# Mutating a minibinder against a bacterial nucleotidyl transferase domain

The target was a bacterial polymerase nucleotidyl transferase domain-containing protein.

Target sequence: MDGGVEVNVLSETIRKEIRPRLEKAFRGRFRGALLFGSEARNEAGEDSDLDLMVLLEAPVRLGRDLETIVRALYPLQLQVDRPIHALPVSSDAFEAGEYGIYRNARREGCYL

Starting binder sequence: DDDDFEEEFEEAIAEFIELRQEFPDDRDFRDFADEFLERVPADRSPENLALLEQFAESAKKHLKAIREDQ

Predicted structure:
């Protein structure tokens, strides 16, 4: 089994699996998801984390919503060697650009 | 190795406890964290280890982003 090259590339199949799992987990609260950070800038290396922003209808509860995301994506996490770091974010705060990280993700992000 | 896994799990718990201290004014998060610490470490599974680790890393990134912007 040759694992070297494939370990560092997120397959299109896995990217396409993220959104449906989040939609199912959050149902009517789900507003969108995007990859950001080094992956969105095409600067990802072998050890780069996958930064994922999950847009939700307010109110966002950091604890409960983050647990929901991690559990929903755990089967996919088993298929990639790179950690998926998810951020639950209010869709309204994201669109308003409340923090620099949101503004950068909106400009550079790759919507799923 | 089981010993390495148990060490990673204990380290993840300690990191989460430290993270909880970073939210002194967020009662909803603190109440969640207390319930989480009663529930999650009771099941020493790889999924719950990943949950603890990913939770701490994601929350710290969020705090850092908020504090740098403010």

All structures and binding effects were computed, by evaluating modelled interfaces, and none was measured.

## The target helix from L62 to R71

In the first round, F23→Y/N48→T was predicted to harm binding. Binder residue 23, in a loop, lay against target L62 with either ring, but T48, in helix 3, lost the hydrogen bond that asparagine had made to target R71. Binder F29 also left target L62. Either mutation could have been responsible, and the starting design remained the baseline.

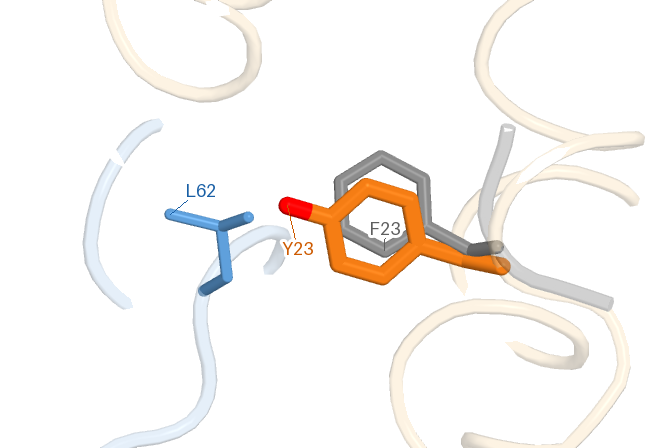
F23→Y beside target L62, with the old side chain in gray, the new one in orange and target residues in blue. Only one of the repeated predictions is pictured each time, with dashes for its possible hydrogen bonds; the text goes by what most predictions agree on, which may be fewer bonds.

F23→Y/L51→E was expected to come out far behind the baseline. The complex could not be modelled reliably, so the new contacts were unknown. Binder L51 had rested on target E67 and V70, and a carboxylate there would plausibly be repelled by the first and ill matched to the second.

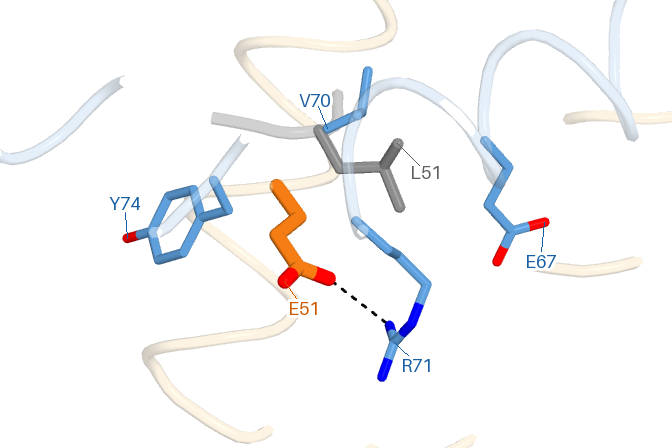
L51→E with target E67, V70, R71 and Y74.

The calculations placed R30→T/F32→W above the baseline. Both positions lay in binder helix 2, where residue 30 made no lasting target contact before or after. W32 kept the phenylalanine's packing on target G63 and R64 and added a hydrogen bond to target E67, which an indole NH can donate and a phenyl ring cannot. Binder D28 also settled against target R61 and R64. Tryptophan was the likelier source of the gain, although it was not tested alone. Both mutations entered the baseline.

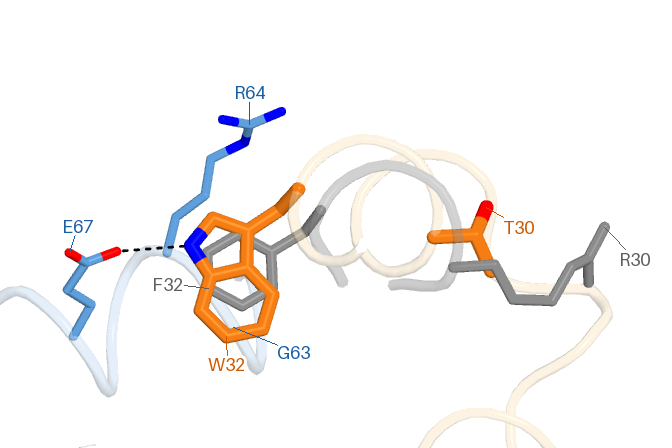
F32→W and R30→T with target G63, R64 and E67.

## Helix 3 around target V70 and Y74

With Q54→L/H62→E, the binder's predicted affinity fell. L54 stayed on target V70 but could not reproduce the glutamine's hydrogen bond to the backbone of target I84. Binder residue 62 only grazed target L87 in either form, so glutamate brought a charge near a hydrophobic side chain with no evident partner. Either change might have been costly.

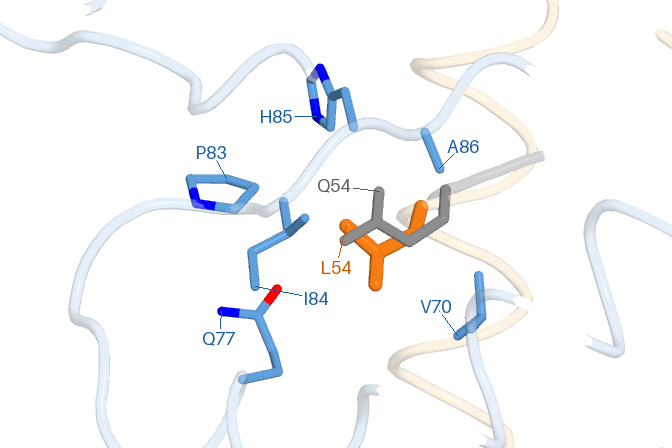
Q54→L with target V70, Q77 and P83 through A86.

The variant E47→I/A50→Q was judged roughly neutral for modelled binding and was not kept. I47 exchanged a salt bridge with target R71 for packing against it, while remaining on target Y74. Q50 reached target Y74 and Q77, whereas alanine had only brushed Y74. The salt bridge was apparently dispensable, or else the added packing offset its loss.

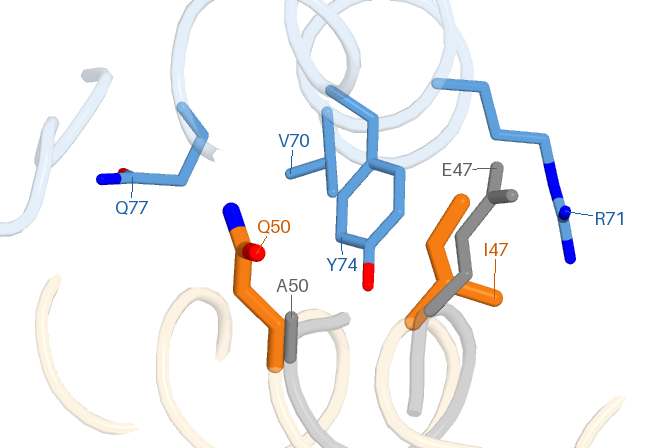
E47→I and A50→Q with target V70, R71, Y74 and Q77.

For binding, A50→G/Q54→M was computed to be detrimental. M54 spread across target V70, Y74, Q77 and I84 but gave up the backbone hydrogen bond, and binder E47 and N48 lost their polar links to target R71. G50 remained marginal to target Y74. Glycine tends to destabilize helices, which may have outweighed the methionine's broader contact.

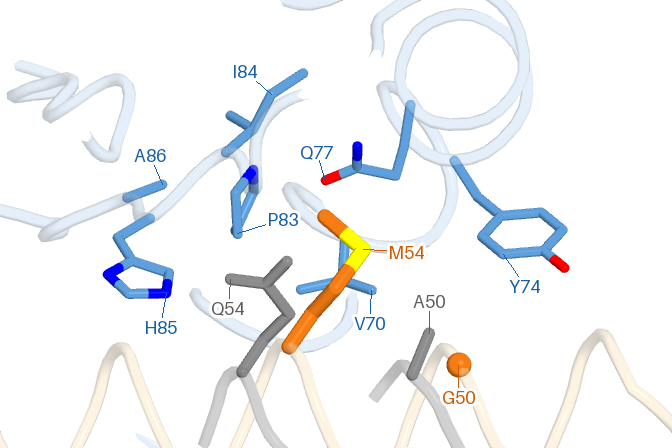
Q54→M and A50→G with target V70, Y74, Q77 and P83 through A86.

Q54→L/I66→F was predicted to finish behind the baseline. L54 again lacked the hydrogen bond to target I84, though it now touched target P83 as well as V70. Near the end of helix 3, F66 lay on target Y99 just as isoleucine had, so the larger ring found no new partner. The contacts did not establish which mutation was at fault.

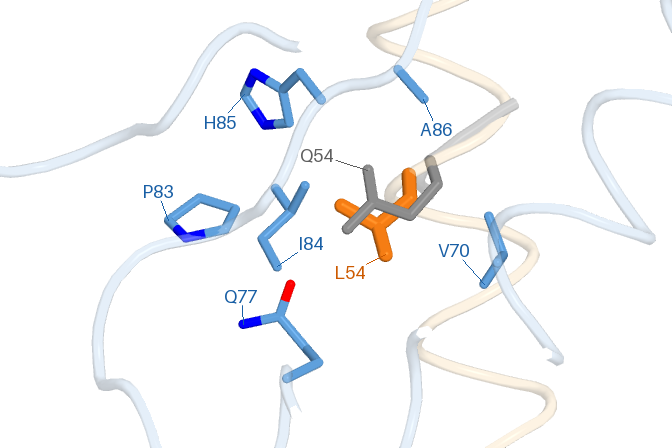
Q54→L with target V70, Q77 and P83 through A86.

Modelling put F23→D/A50→S far below the baseline. S50 made contact with target Y74, but D23 abandoned target L62, and binder D28 and S58 lost packing on target R64 and L66, respectively. Replacing an aromatic ring with a small charged group probably uncovered a hydrophobic patch, although the serine could also have contributed.

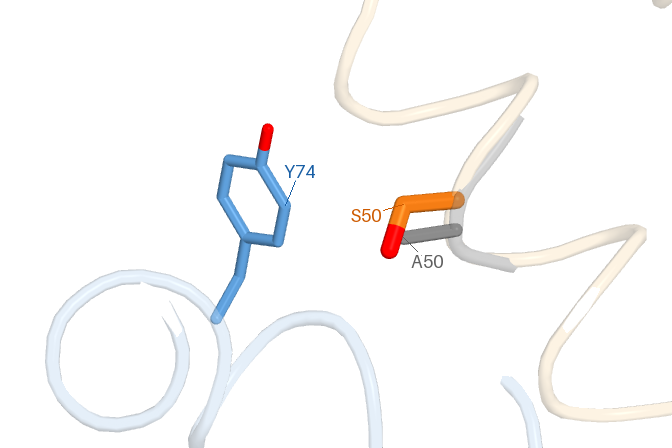
A50→S beside target Y74.

## The target strand from I84 to L87

When the binder carried S58→Q/D69→S, its computed affinity dropped. Q58, in helix 3, preserved both of the serine's interactions, packing on target L66 and hydrogen bonding to the backbone of target A86. S69, however, lost everything the aspartate had provided: packing on target Y99, a hydrogen bond to the G100 backbone and a salt bridge with R103. Binder I66 also left target Y99, suggesting that the end of the helix had lost an anchor.

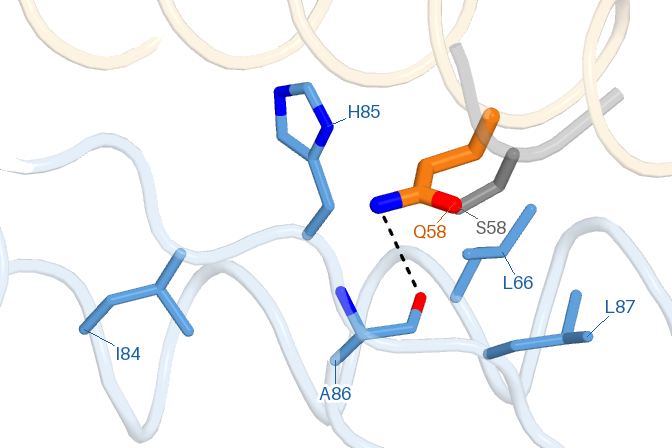
S58→Q with target L66 and I84 through L87.

The pair R39→F/S58→D was predicted to be strongly destabilizing for binding. In helix 2, R39 had formed a salt bridge with target E67, despite lying near the like-charged target R71, and F39 made no persistent contact. D58 kept the serine's interactions and added a hydrogen bond to target H85. That bond may have been poor compensation for losing the salt bridge and placing a charge against target L66.

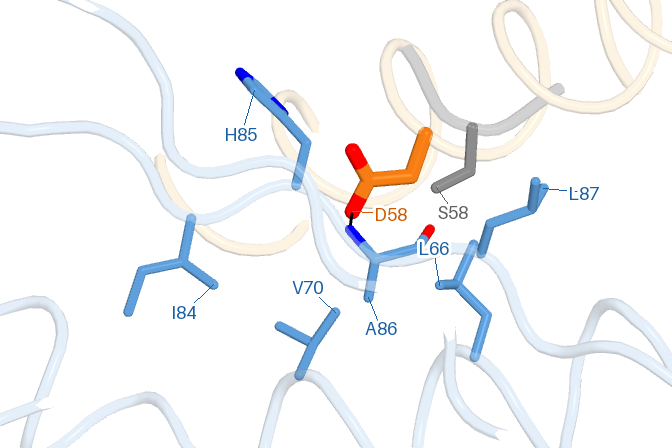
S58→D with target L66, V70 and I84 through L87.

N48→D/S58→L was unfavorable for binding in the models. D48 turned the hydrogen bond with target R71 into a salt bridge. L58 packed on target L62 and L87, but left L66 and lost the hydrogen bond to the A86 backbone. Leucine may have been too bulky for the space that serine had occupied.

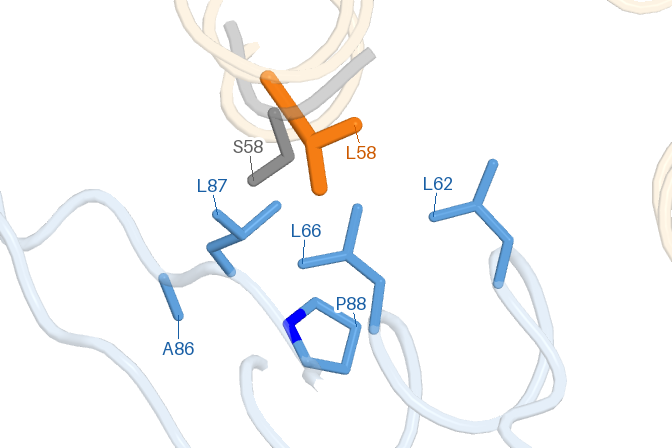
S58→L with target L62, L66, A86, L87 and P88.

## The middle of helix 3 and its flanks

Q54→L/F55→I was expected to come out ahead of the baseline. L54 traded the hydrogen bond to target I84 for a broader seat on target V70, Q77 and P83. I55 touched target L66 and E67, whereas phenylalanine had reached only L66. Binder W32 and F36 gained packing on target E67, and binder L51 shifted from there to target R71, which lost its polar links to binder E47 and N48.

Because Q54→L had appeared in two unfavorable pairs, the compact isoleucine may have been what let the helices settle, but neither mutation was isolated. Both were carried into the baseline.

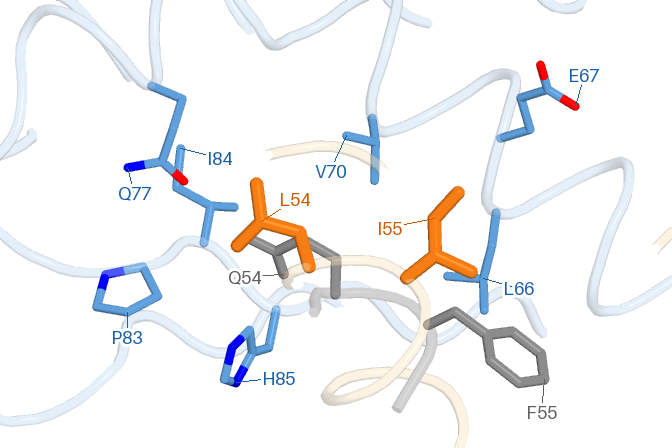
Q54→L and F55→I with target L66, E67, V70, Q77 and P83 through H85.

The prediction for E47→K/I66→L was about level with the baseline, which stayed unchanged. K47 still lay on target Y74, although it brought a positive charge near target R71, and binder L66 took over the isoleucine's contact with target Y99. Together with the earlier E47→I result, this suggested that charge mattered little at position 47.

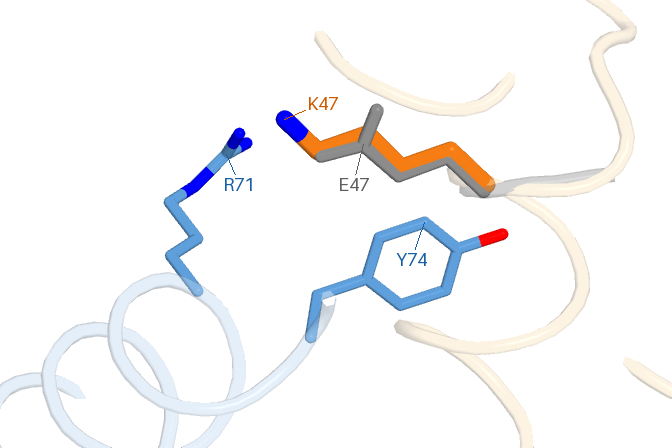
E47→K with target R71 and Y74.

With F23→Y/I55→M, the expected affinity fell sharply. Y23 remained on target L62, and M55 kept target L66 and E67 while also reaching G63. The contacts therefore did not explain the decline, though every variant containing Y23 had fared worse than its baseline.

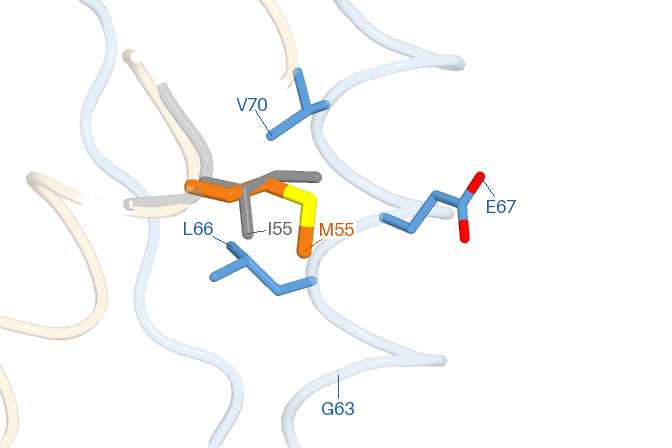
I55→M with target G63, L66, E67 and V70.

The variant P46→M/I55→Y was computed to destabilize binding severely. Binder residue 46 was peripheral to target Y74 as either proline or methionine. Y55 held target L66 but lost E67, while binder L51 moved back from target R71 to E67. This resembled the arrangement seen with F55 and suggested that an aromatic ring fitted less well, although removing the proline could also have affected the start of helix 3.

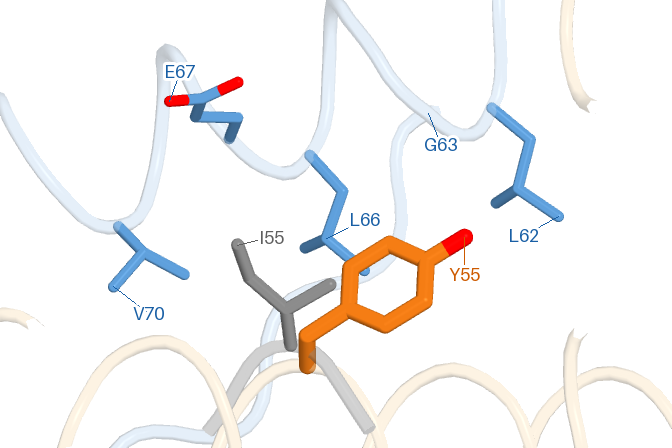
I55→Y with target L62, G63, L66, E67 and V70.

F36→V/L51→R was predicted to impair binding. The shorter V36, in helix 2, scarcely reached target E67, on which phenylalanine had packed. R51 retained target V70 and R71 and extended to Y74, but set its positive charge beside that of R71. Both lost packing and repulsion were plausible causes.

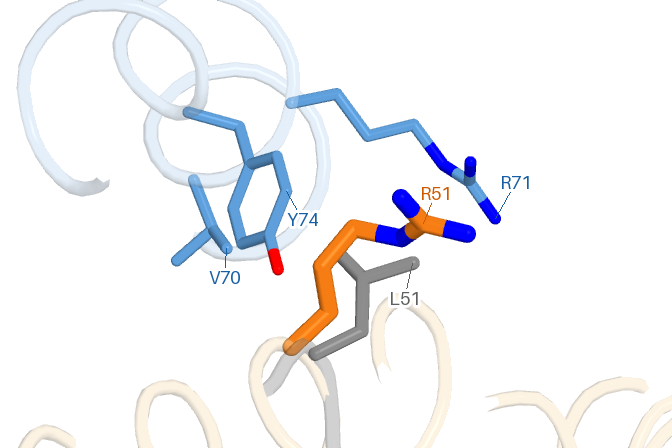
L51→R with target V70, R71 and Y74.

D28→N/S58→G was expected to finish about even with the baseline and was not adopted. N28 gave up the aspartate's packing on target R61 and salt bridge with target R64. G58 lost the hydrogen bond to target A86 and only skimmed target L66, A86 and L87, while binder E47 regained its salt bridge with target R71. Neither lost bond seemed essential, so small size may have mattered more at position 58 than the hydroxyl group.

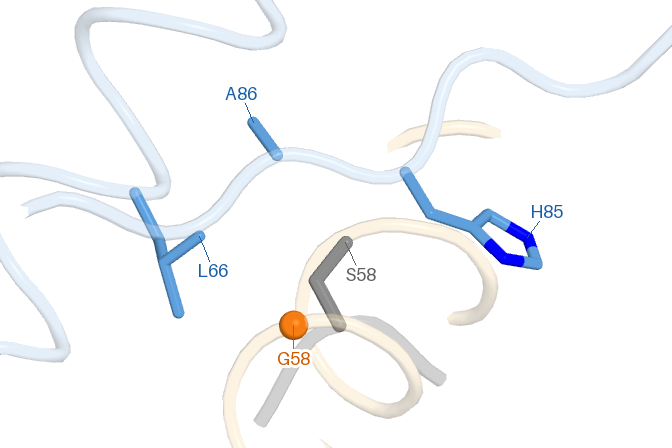
S58→G with target L66, H85 and A86.

The models ranked I55→M/K61→R far below the baseline. M55 again contacted target G63, L66 and E67. The binder's new R61 kept the lysine's salt bridges with target D49 and D51 and its packing on target H85, but lost the hydrogen bond to that histidine. Binder L54 also left target P83. A second large decline with M55 cast suspicion on the methionine, without clearing the arginine.

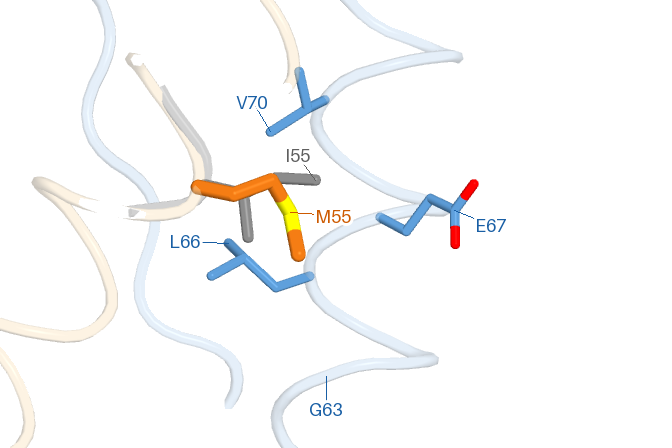
I55→M with target G63, L66, E67 and V70.

Given W32→Q/I55→L, the binder's predicted affinity declined steeply. Q32 stayed on target G63 and R64 and hydrogen bonded to the R64 backbone, but lost both the packing and the hydrogen bond with target E67. L55 likewise lost target E67, keeping only L66. Binder D28 lost its salt bridge with target R64, and binder F29 left target G63. The two mutations together appeared to undo the close fit along the target helix.

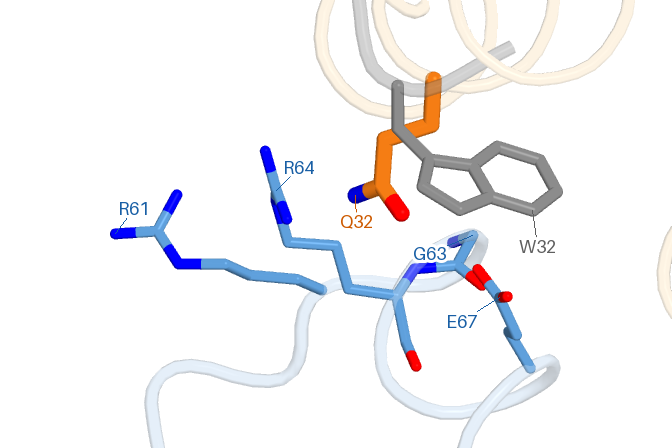
W32→Q with target R61, G63, R64 and E67.

## The interface as a whole

The best design carried R30→T/F32→W/Q54→L/F55→I. It was predicted to bind far better than the starting design, and its interface was modelled with confidence.

Final binder sequence: DDDDFEEEFEEAIAEFIELRQEFPDDRDFTDWADEFLERVPADRSPENLALLELIAESAKKHLKAIREDQ

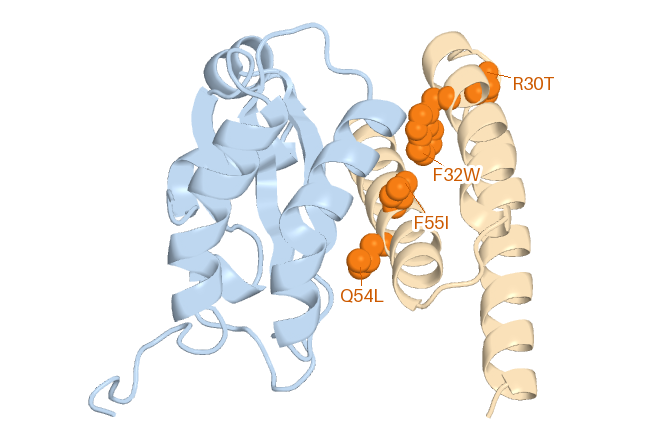
The final complex, with the target in pale blue, the binder in pale orange and side chains that differ from the start as orange spheres.

Since mutations were always tested in pairs, preferences at single positions remained inferences. The predictions favored a closely fitted, largely hydrophobic face against the target helix. Binder F23 and F29 covered target L62, W32 lay over target G63 and R64 while hydrogen bonding to E67, and F36 also packed on E67. In helix 3, the favored combination was L51 and L54 around target V70, with the β-branched I55 against target L66 and E67.

Around this core, the predictions favored retaining binder R39 opposite target E67, K61 opposite target D49, D51 and H85, and D69 opposite target R103. Position 58 appeared to need a small residue, whereas position 47 accepted varied chemistry and D28 seemed replaceable.

The models argued against a charge at binder position 51, tyrosine or aspartate at 23, smaller residues at 32 and 36, and larger or charged ones at 58. At position 55, variants with methionine, leucine or tyrosine all fell far behind those with isoleucine, suggesting that this target required the right side-chain shape as well as hydrophobicity.